A nanobody against an OB domain-containing protein

An asparagine interrupts a run of hydrophobic residues in a loop of the target, an OB domain-containing protein from a marine sediment metagenome. The binder, a nanobody, is modelled against this loop and the neighbouring helix and strand. All structures and binding outcomes here are computed, not measured.

Target sequence: MVYQEVNPTTWTYEKEGDFVEGILIRVQSDIGINKAMLYTIETLEGVKDVWGATILDDRMALINVGDKIKITYKGKAKEAKKGKNPAKIFKVEVDKEPIPSTADQ

Starting nanobody: QVQLVESGGGLVQAGGSLRLSCAASGRTSILLSMGWFRQAPGKEREFVAAINLLNGSTYYADSVKGRFTISRDNAKNTVYLQMNSLKPEDTAVYYCAASTRVRLLSFTPEKFNYWGQGTQVTVSS

Backbone model:
């Protein structure tokens, strides 16, 4: 048997509704020249890296590593600051088990 | 599974120093922040200090700023709390805590998923 390295691929999106879903397994910060966040998600189709963006990072603030999540691209903002691309809009959902009673924590 | 084990507590005279350590073991790669809380008898557990394990940013309660320093080892499995200029008011059980939250916007106990057993710090006058 021969083991081979399995590397993440970058999640890309073009249209509103494009999504990635799976388990958030790693978070990195200050990556690359833009010092961006990098979120690594284990999906049924393999491991995906998701680059941070202003709105996405804000949505991710309440997520824990290990959560099952779905990230959906919602298009670009209708306006952008001069000299900048329009902000990319994202929705983030977490698959939560029903909240147990406070006595069962 | 993650386990946290504190060490370094004890008895010290006012004005003295102690260094607490917290070693994390198990699935430590999921931890994004670590820190310290303390609880004096009859009081609620209060935040002392935290460090963001991704970027090294540190945070302190106002009552300890300038006296306490939180740091981490290169492997990011152990955090330290250097406590200088200790006062009797610092007497408490000190708890190591760790969080898997992507970003901590506040430092309250419910944001931390893992806790140590605590180590007693007693500062005599």
């Amino acid at each position: 048997m021969v083991y081979q390295e399995v590397n993440p691929t970058t999640w890309t999106y073009e249209k509103e509704g494009d999504f990635v879903e799976g388990i958030l397994i790693r978070v990195q910060s200050d990556i690359g020249i833009n010092k961006a966040m990098l979120y690594t998600i284990e999906t049924l189709e393999g491991v995906k890296d998701v680059w941070g963006a202003t709105i996405l990072d804000d949505r991710m603030a309440l997520i824990n590593v290990g959560d099952k999540i779905k990230i959906t691209y919602k298009g670009k903002a209708k306006e952008a600051k001069k000299g900048k691309n329009p902000a990319k809009i994202f929705k983030v959902e977490v698959d939560k088990e029903p909240i147990p009673s406070t006595a069962d924590q | 599974q993650v386990q946290l084990v504190e060490s370094g507590g004890g008895l010290v005279q006012a004005g003295g120093s102690l260094r607490l350590s917290c070693a994390a073991s198990g699935r430590t790669s999921i931890l994004l922040s670590m820190g310290w809380f303390r609880q004096a008898p009859g009081k609620e557990r209060e935040f002392v200090a935290a460090i963001n394990l991704l970027n090294g940013s540190t945070y302190y309660a106002d009552s300890v700023k300038g006296r306490f320093t939180i740091s981490r080892d290169n492997a990011k499995n152990t955090v330290y709390l250097q406590m200088n200029s200790l006062k009797p008011e610092d007497t408490a059980v000190y708890y190591c805590a760790a969080s898997t939250r992507v970003r901590l916007l506040s430092f309250t106990p419910e944001k931390f998923n893992y806790w140590g057993q605590g180590t007693q710090v007693t500062v005599s006058s």

Numbering is sequential along each chain, not by an antibody scheme. The asparagine is target N64. Binder CDR3 runs alongside it, with T100 and V102 making backbone hydrogen bonds to target V65 and I63. Binder I30 and L32 in CDR1 also meet target V65, while L54 in CDR2 rests against target V27 and S29. This design is the first lead, and each candidate is built from the current lead.

Carrying L32→V and R103→K, the nanobody is predicted to be a stronger binder than the starting design. L32 lies against target V27 and V65, whereas the shorter valine only grazes V65. Lysine keeps the arginine's contact with target A61 but loses its salt bridge to D58. These losses do not explain the gain. Both replacements carry forward.

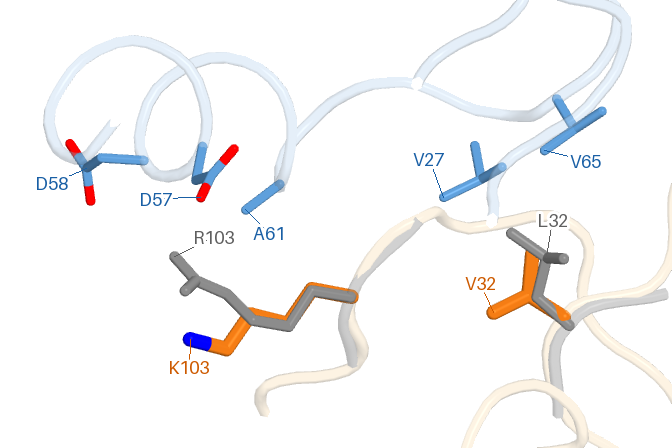
L32→V and R103→K, with old side chains gray, new ones orange, and target residues including V27, D58, A61 and V65 blue. Each close-up shows one of several predicted models, with close polar atoms joined by dashes; the text follows the consensus of the predictions, so the two can differ.

Predicted affinity with I30→L, L54→F and T100→A is severely compromised. In the current lead, I30 and L54 cover target V65 and V27, and T100 hydrogen-bonds to target N64. Alanine has no hydroxyl for that bond, which may contribute, but the candidate cannot be placed reliably and the three effects are inseparable.

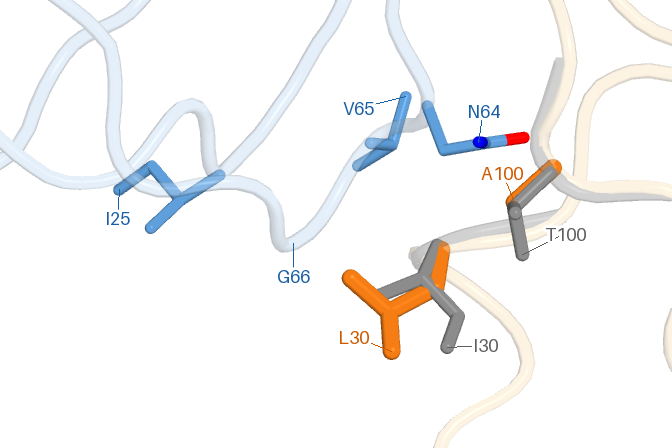
I30→L and T100→A, laid onto the earlier pose, near target I25, N64, V65 and G66.

Modelling I30→Y against the target places it above the current lead. Isoleucine reaches only target V65, while tyrosine spans I25, V65 and G66. The broad ring probably buries more of this nonpolar patch, where glycine's lack of a side chain allows a close approach. Y30 is kept.

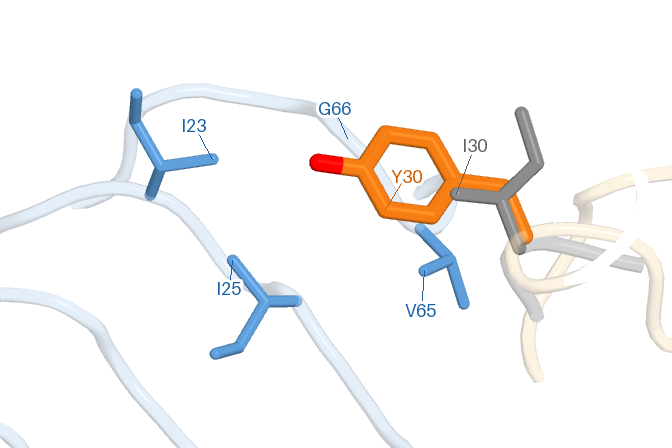
I30→Y beside target I23, I25, V65 and G66.

With Y30→Q, the binder is expected to bind less tightly. Glutamine retains target V65 but gives up I25 and G66. A flexible, polar side chain seems a poor substitute for a flat ring on this surface, and tyrosine stays.

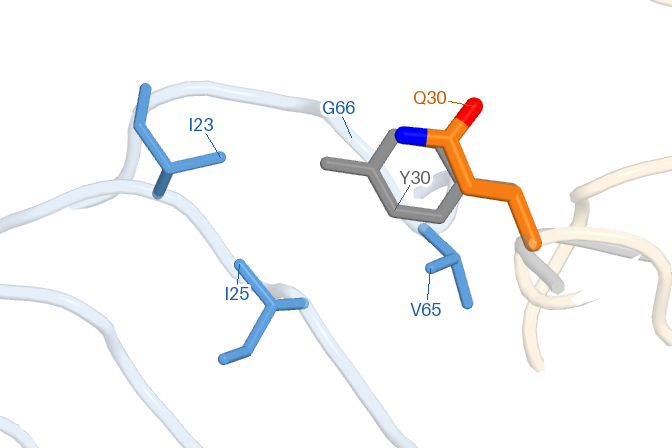
Y30→Q beside target I23, I25, V65 and G66.

Carrying N55→M in CDR2, the modelled complex appears far less stable than the current lead. Asparagine only brushes target S29 and D30, while methionine settles against S29. That polar loop may suit an amide better than a greasy chain, though the contacts do not account for so large a drop.

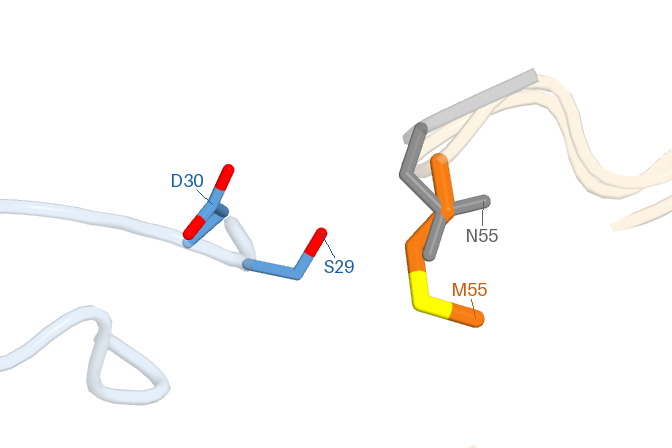
N55→M beside target S29 and D30.

Three replacements are made in CDR3, V102→I, K103→R and L105→F, and predicted binding is essentially unchanged. Isoleucine adds target Y39 and A61 to valine's contacts with V27, M60 and I63. Phenylalanine reaches target A61, L62 and Q105, where leucine has no lasting partner. Binder R103 and R101 also gain hydrogen bonds to the backbone of target A61 and L62, respectively. The extra contacts bring no evident benefit, so the current lead stands.

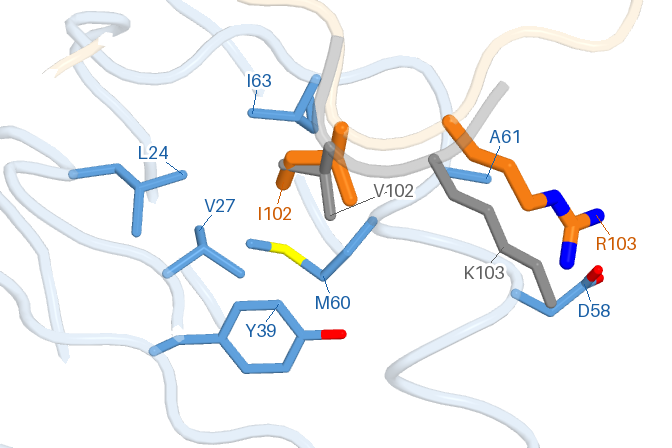
V102→I and K103→R among target V27, Y39, D58, M60, A61 and I63.

Carrying R101→H, V102→N and N113→G, all in CDR3, the nanobody is predicted to be a much weaker binder. No dependable pose emerges. In the current lead, R101 leans on target L62 and makes a backbone hydrogen bond with N64, which binder N113 just skims. V102 sits among target V27, M60 and I63, so burying a polar amide there is one plausible cost.

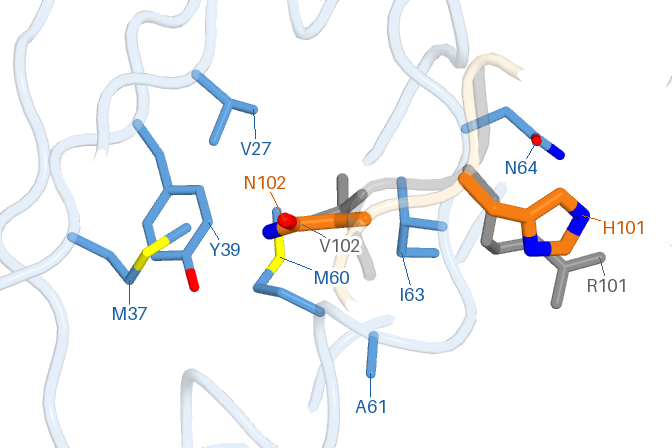
R101→H and V102→N, laid onto the earlier pose, near target V27, M60, I63 and N64.

Computed affinity falls sharply for Y30→S, N55→K and V102→A. Serine and alanine are much smaller than the residues covering the target's patches around V65 and M60, and lysine adds a charge near target S29 and D30. Lost hydrophobic packing is a reasonable guess, but the new contacts are uncertain.

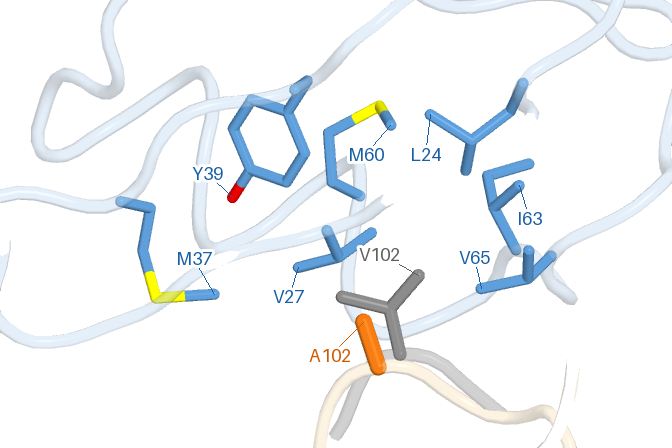
V102→A, laid onto the earlier pose, near target V27, Y39, M60 and I63.

Modelling L105→F with K111→E places the candidate far below the current lead. Neither original CDR3 residue holds a steady contact with the target, and the candidate has no trustworthy pose, so the contacts offer no explanation. F105 has already been tolerated in another combination, which cautions against blaming it alone.

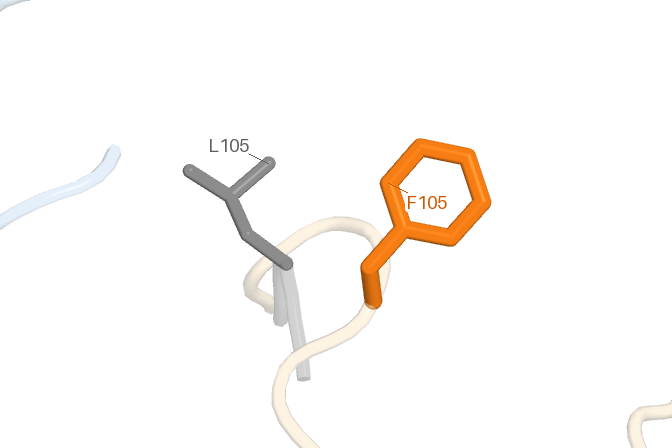
L105→F, laid onto the earlier pose, with no target residue close enough to draw.

With V102→I and L105→F, the binder is expected to bind about as tightly as the current lead. Isoleucine again adds target Y39 and A61, and phenylalanine gains A61 and L62. Binder K103 acquires a backbone hydrogen bond with target A61, so that bond does not require arginine. The pair is not carried forward.

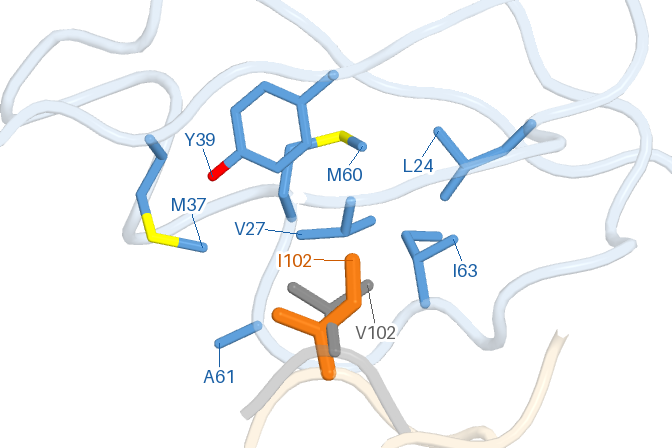
V102→I among target V27, Y39, M60, A61 and I63.

Carrying Y30→T, T100→N and K103→R, the modelled complex appears much less stable, and its geometry is unresolved. Threonine removes the ring lying over target I25, V65 and G66, while asparagine may disturb the hydrogen bond to target N64. Either could matter, and the effect of arginine near target A61 cannot be separated from theirs.

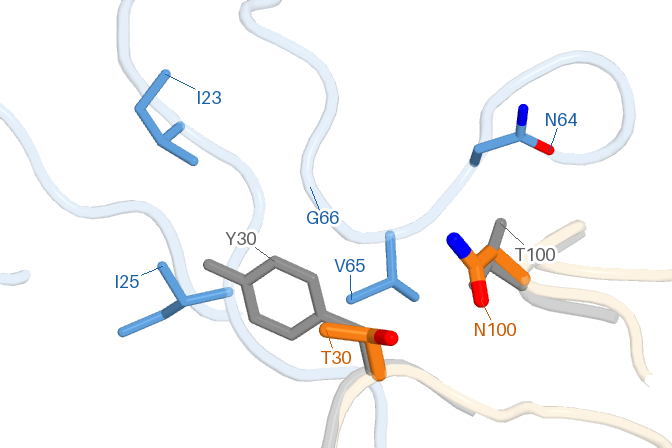
Y30→T and T100→N near target I25, N64, V65 and G66.

The binder receives V102→I, K103→R and K111→E, and the predicted outcome is an improvement. Isoleucine keeps valine's contacts and adds target Y39, plausibly filling the hydrophobic site better. Where lysine only rests on target A61, arginine also forms a salt bridge with D58, a hydrogen bond to the backbone of D57 and a backbone-to-backbone bond with A61. Its guanidinium group can engage several acceptors, which should suit this acidic stretch of helix. Binder position 111 has no steady contact before or after. None of the three can be credited alone, and all carry forward.

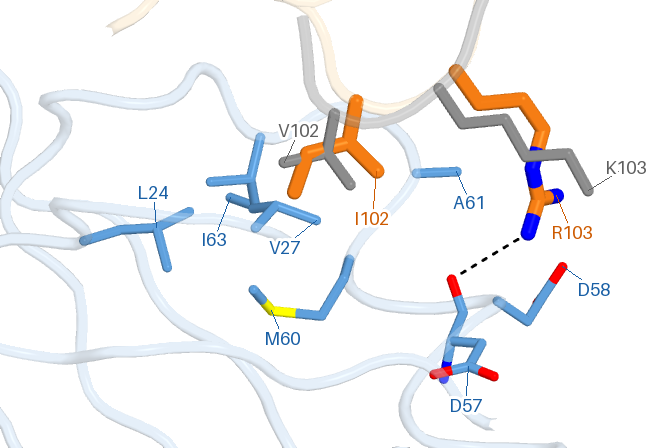
V102→I and K103→R among target V27, D57, D58, M60, A61 and I63.

Carrying Y30→I and I102→V, the nanobody is predicted to be a far weaker binder than the current lead. These returns to the starting residues give up target I25, G66 and Y39, and binder R103 loses its backbone bond with target A61. Both side chains remain hydrophobic, suggesting that size and shape matter too.

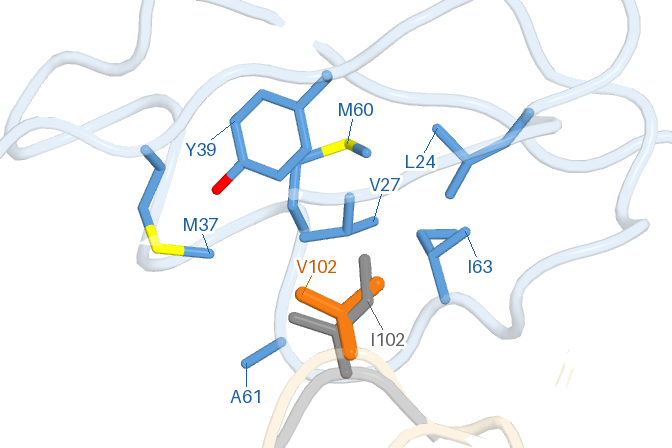
I102→V among target V27, Y39, M60, A61 and I63.

Predicted affinity with Y30→G, N55→Y and R101→V is badly compromised. Glycine strips the ring from the target's V65 patch, tyrosine adds bulk near target S29 and D30, and valine shortens the residue lying against target L62. Without a credible pose, the loss cannot be apportioned.

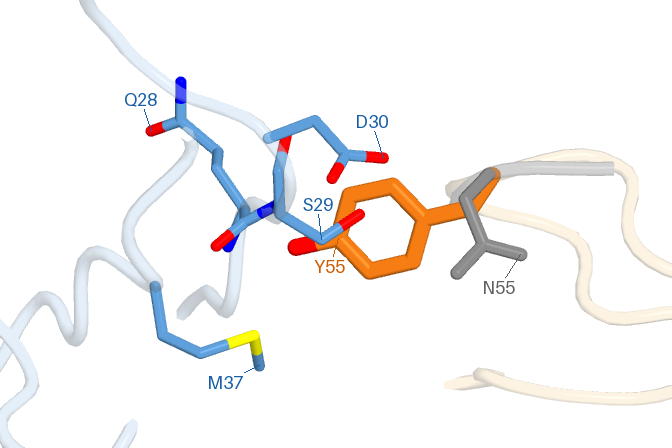
N55→Y, laid onto the earlier pose, near target Q28, S29, D30 and M37.

Modelling I102→Q against the target puts it far below the current lead. Isoleucine nestles among target V27, Y39, M60 and I63, whereas the glutamine candidate finds no convincing placement. This single replacement is the clearest sign that the site prefers a nonpolar side chain, presumably because an amide must shed water without finding good partners.

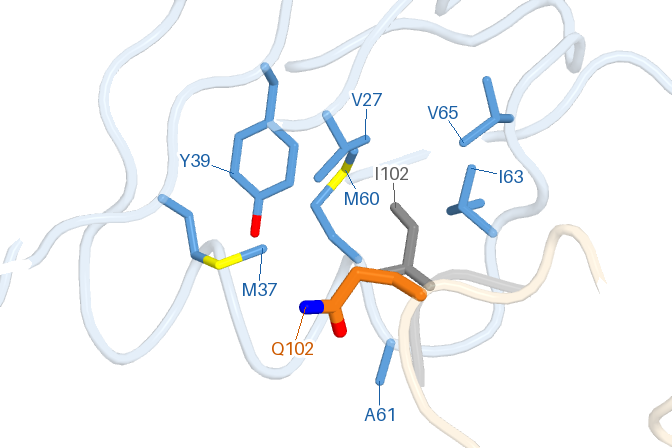
I102→Q, laid onto the earlier pose, near target V27, Y39, M60 and I63.

With Y30→T and L105→D, the binder is expected to bind much less tightly. Threonine holds target V65 but loses I25 and G66. In the current lead, L105 rests on target L62, a contact that aspartate does not maintain. Nonpolar packing shrinks in two places, and both may contribute.

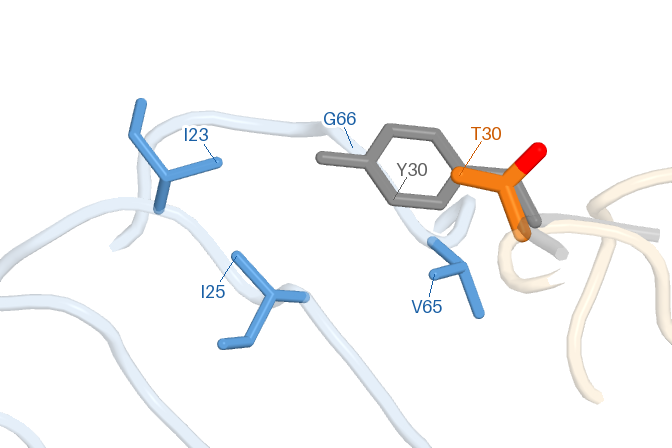
Y30→T beside target I23, I25, V65 and G66.

The best design overall carries I30→Y, L32→V, V102→I and K111→E, with its original R103 restored. It is predicted to bind far better than the starting nanobody, with moderate confidence in the modelled interface.

Final sequence: QVQLVESGGGLVQAGGSLRLSCAASGRTSYLVSMGWFRQAPGKEREFVAAINLLNGSTYYADSVKGRFTISRDNAKNTVYLQMNSLKPEDTAVYYCAASTRIRLLSFTPEEFNYWGQGTQVTVSS

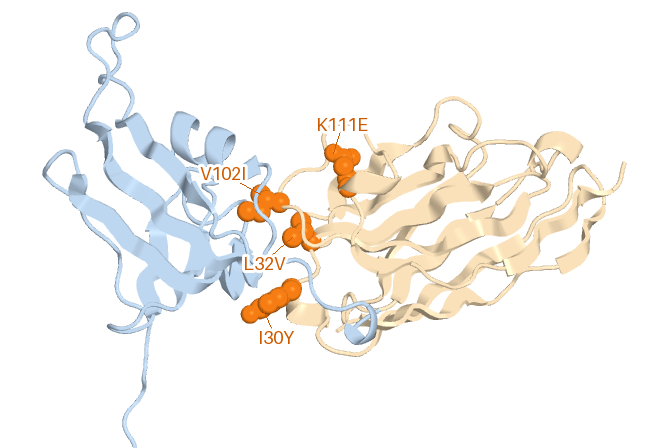
The final complex, with the target pale blue, the binder pale orange and side chains that differ from the start as orange spheres.

The predictions favor a binder whose CDR3 backbone pairs with the target loop from I63 to V65, with hydrophobic packing around it. Binder position 102 wants a branched nonpolar residue against target V27, M60 and I63, and the best design's isoleucine also reaches Y39. At binder position 30, tyrosine is the best of those tried, covering target I25, V65 and G66. Binder R103 complements target D57 and D58, although lysine is tolerated. Binder T100 and R101 hydrogen-bond with target N64, and binder L54 and L105 cover target V27 and L62, but none of these four is tested alone.

The predictions argue against glutamine at binder position 30 or 102 and methionine at 55. Less directly, they disfavor small residues at 30, small or polar ones at 102, and aspartate at 105. Extra contacts alone, such as those made by binder F105, do not guarantee better predicted binding.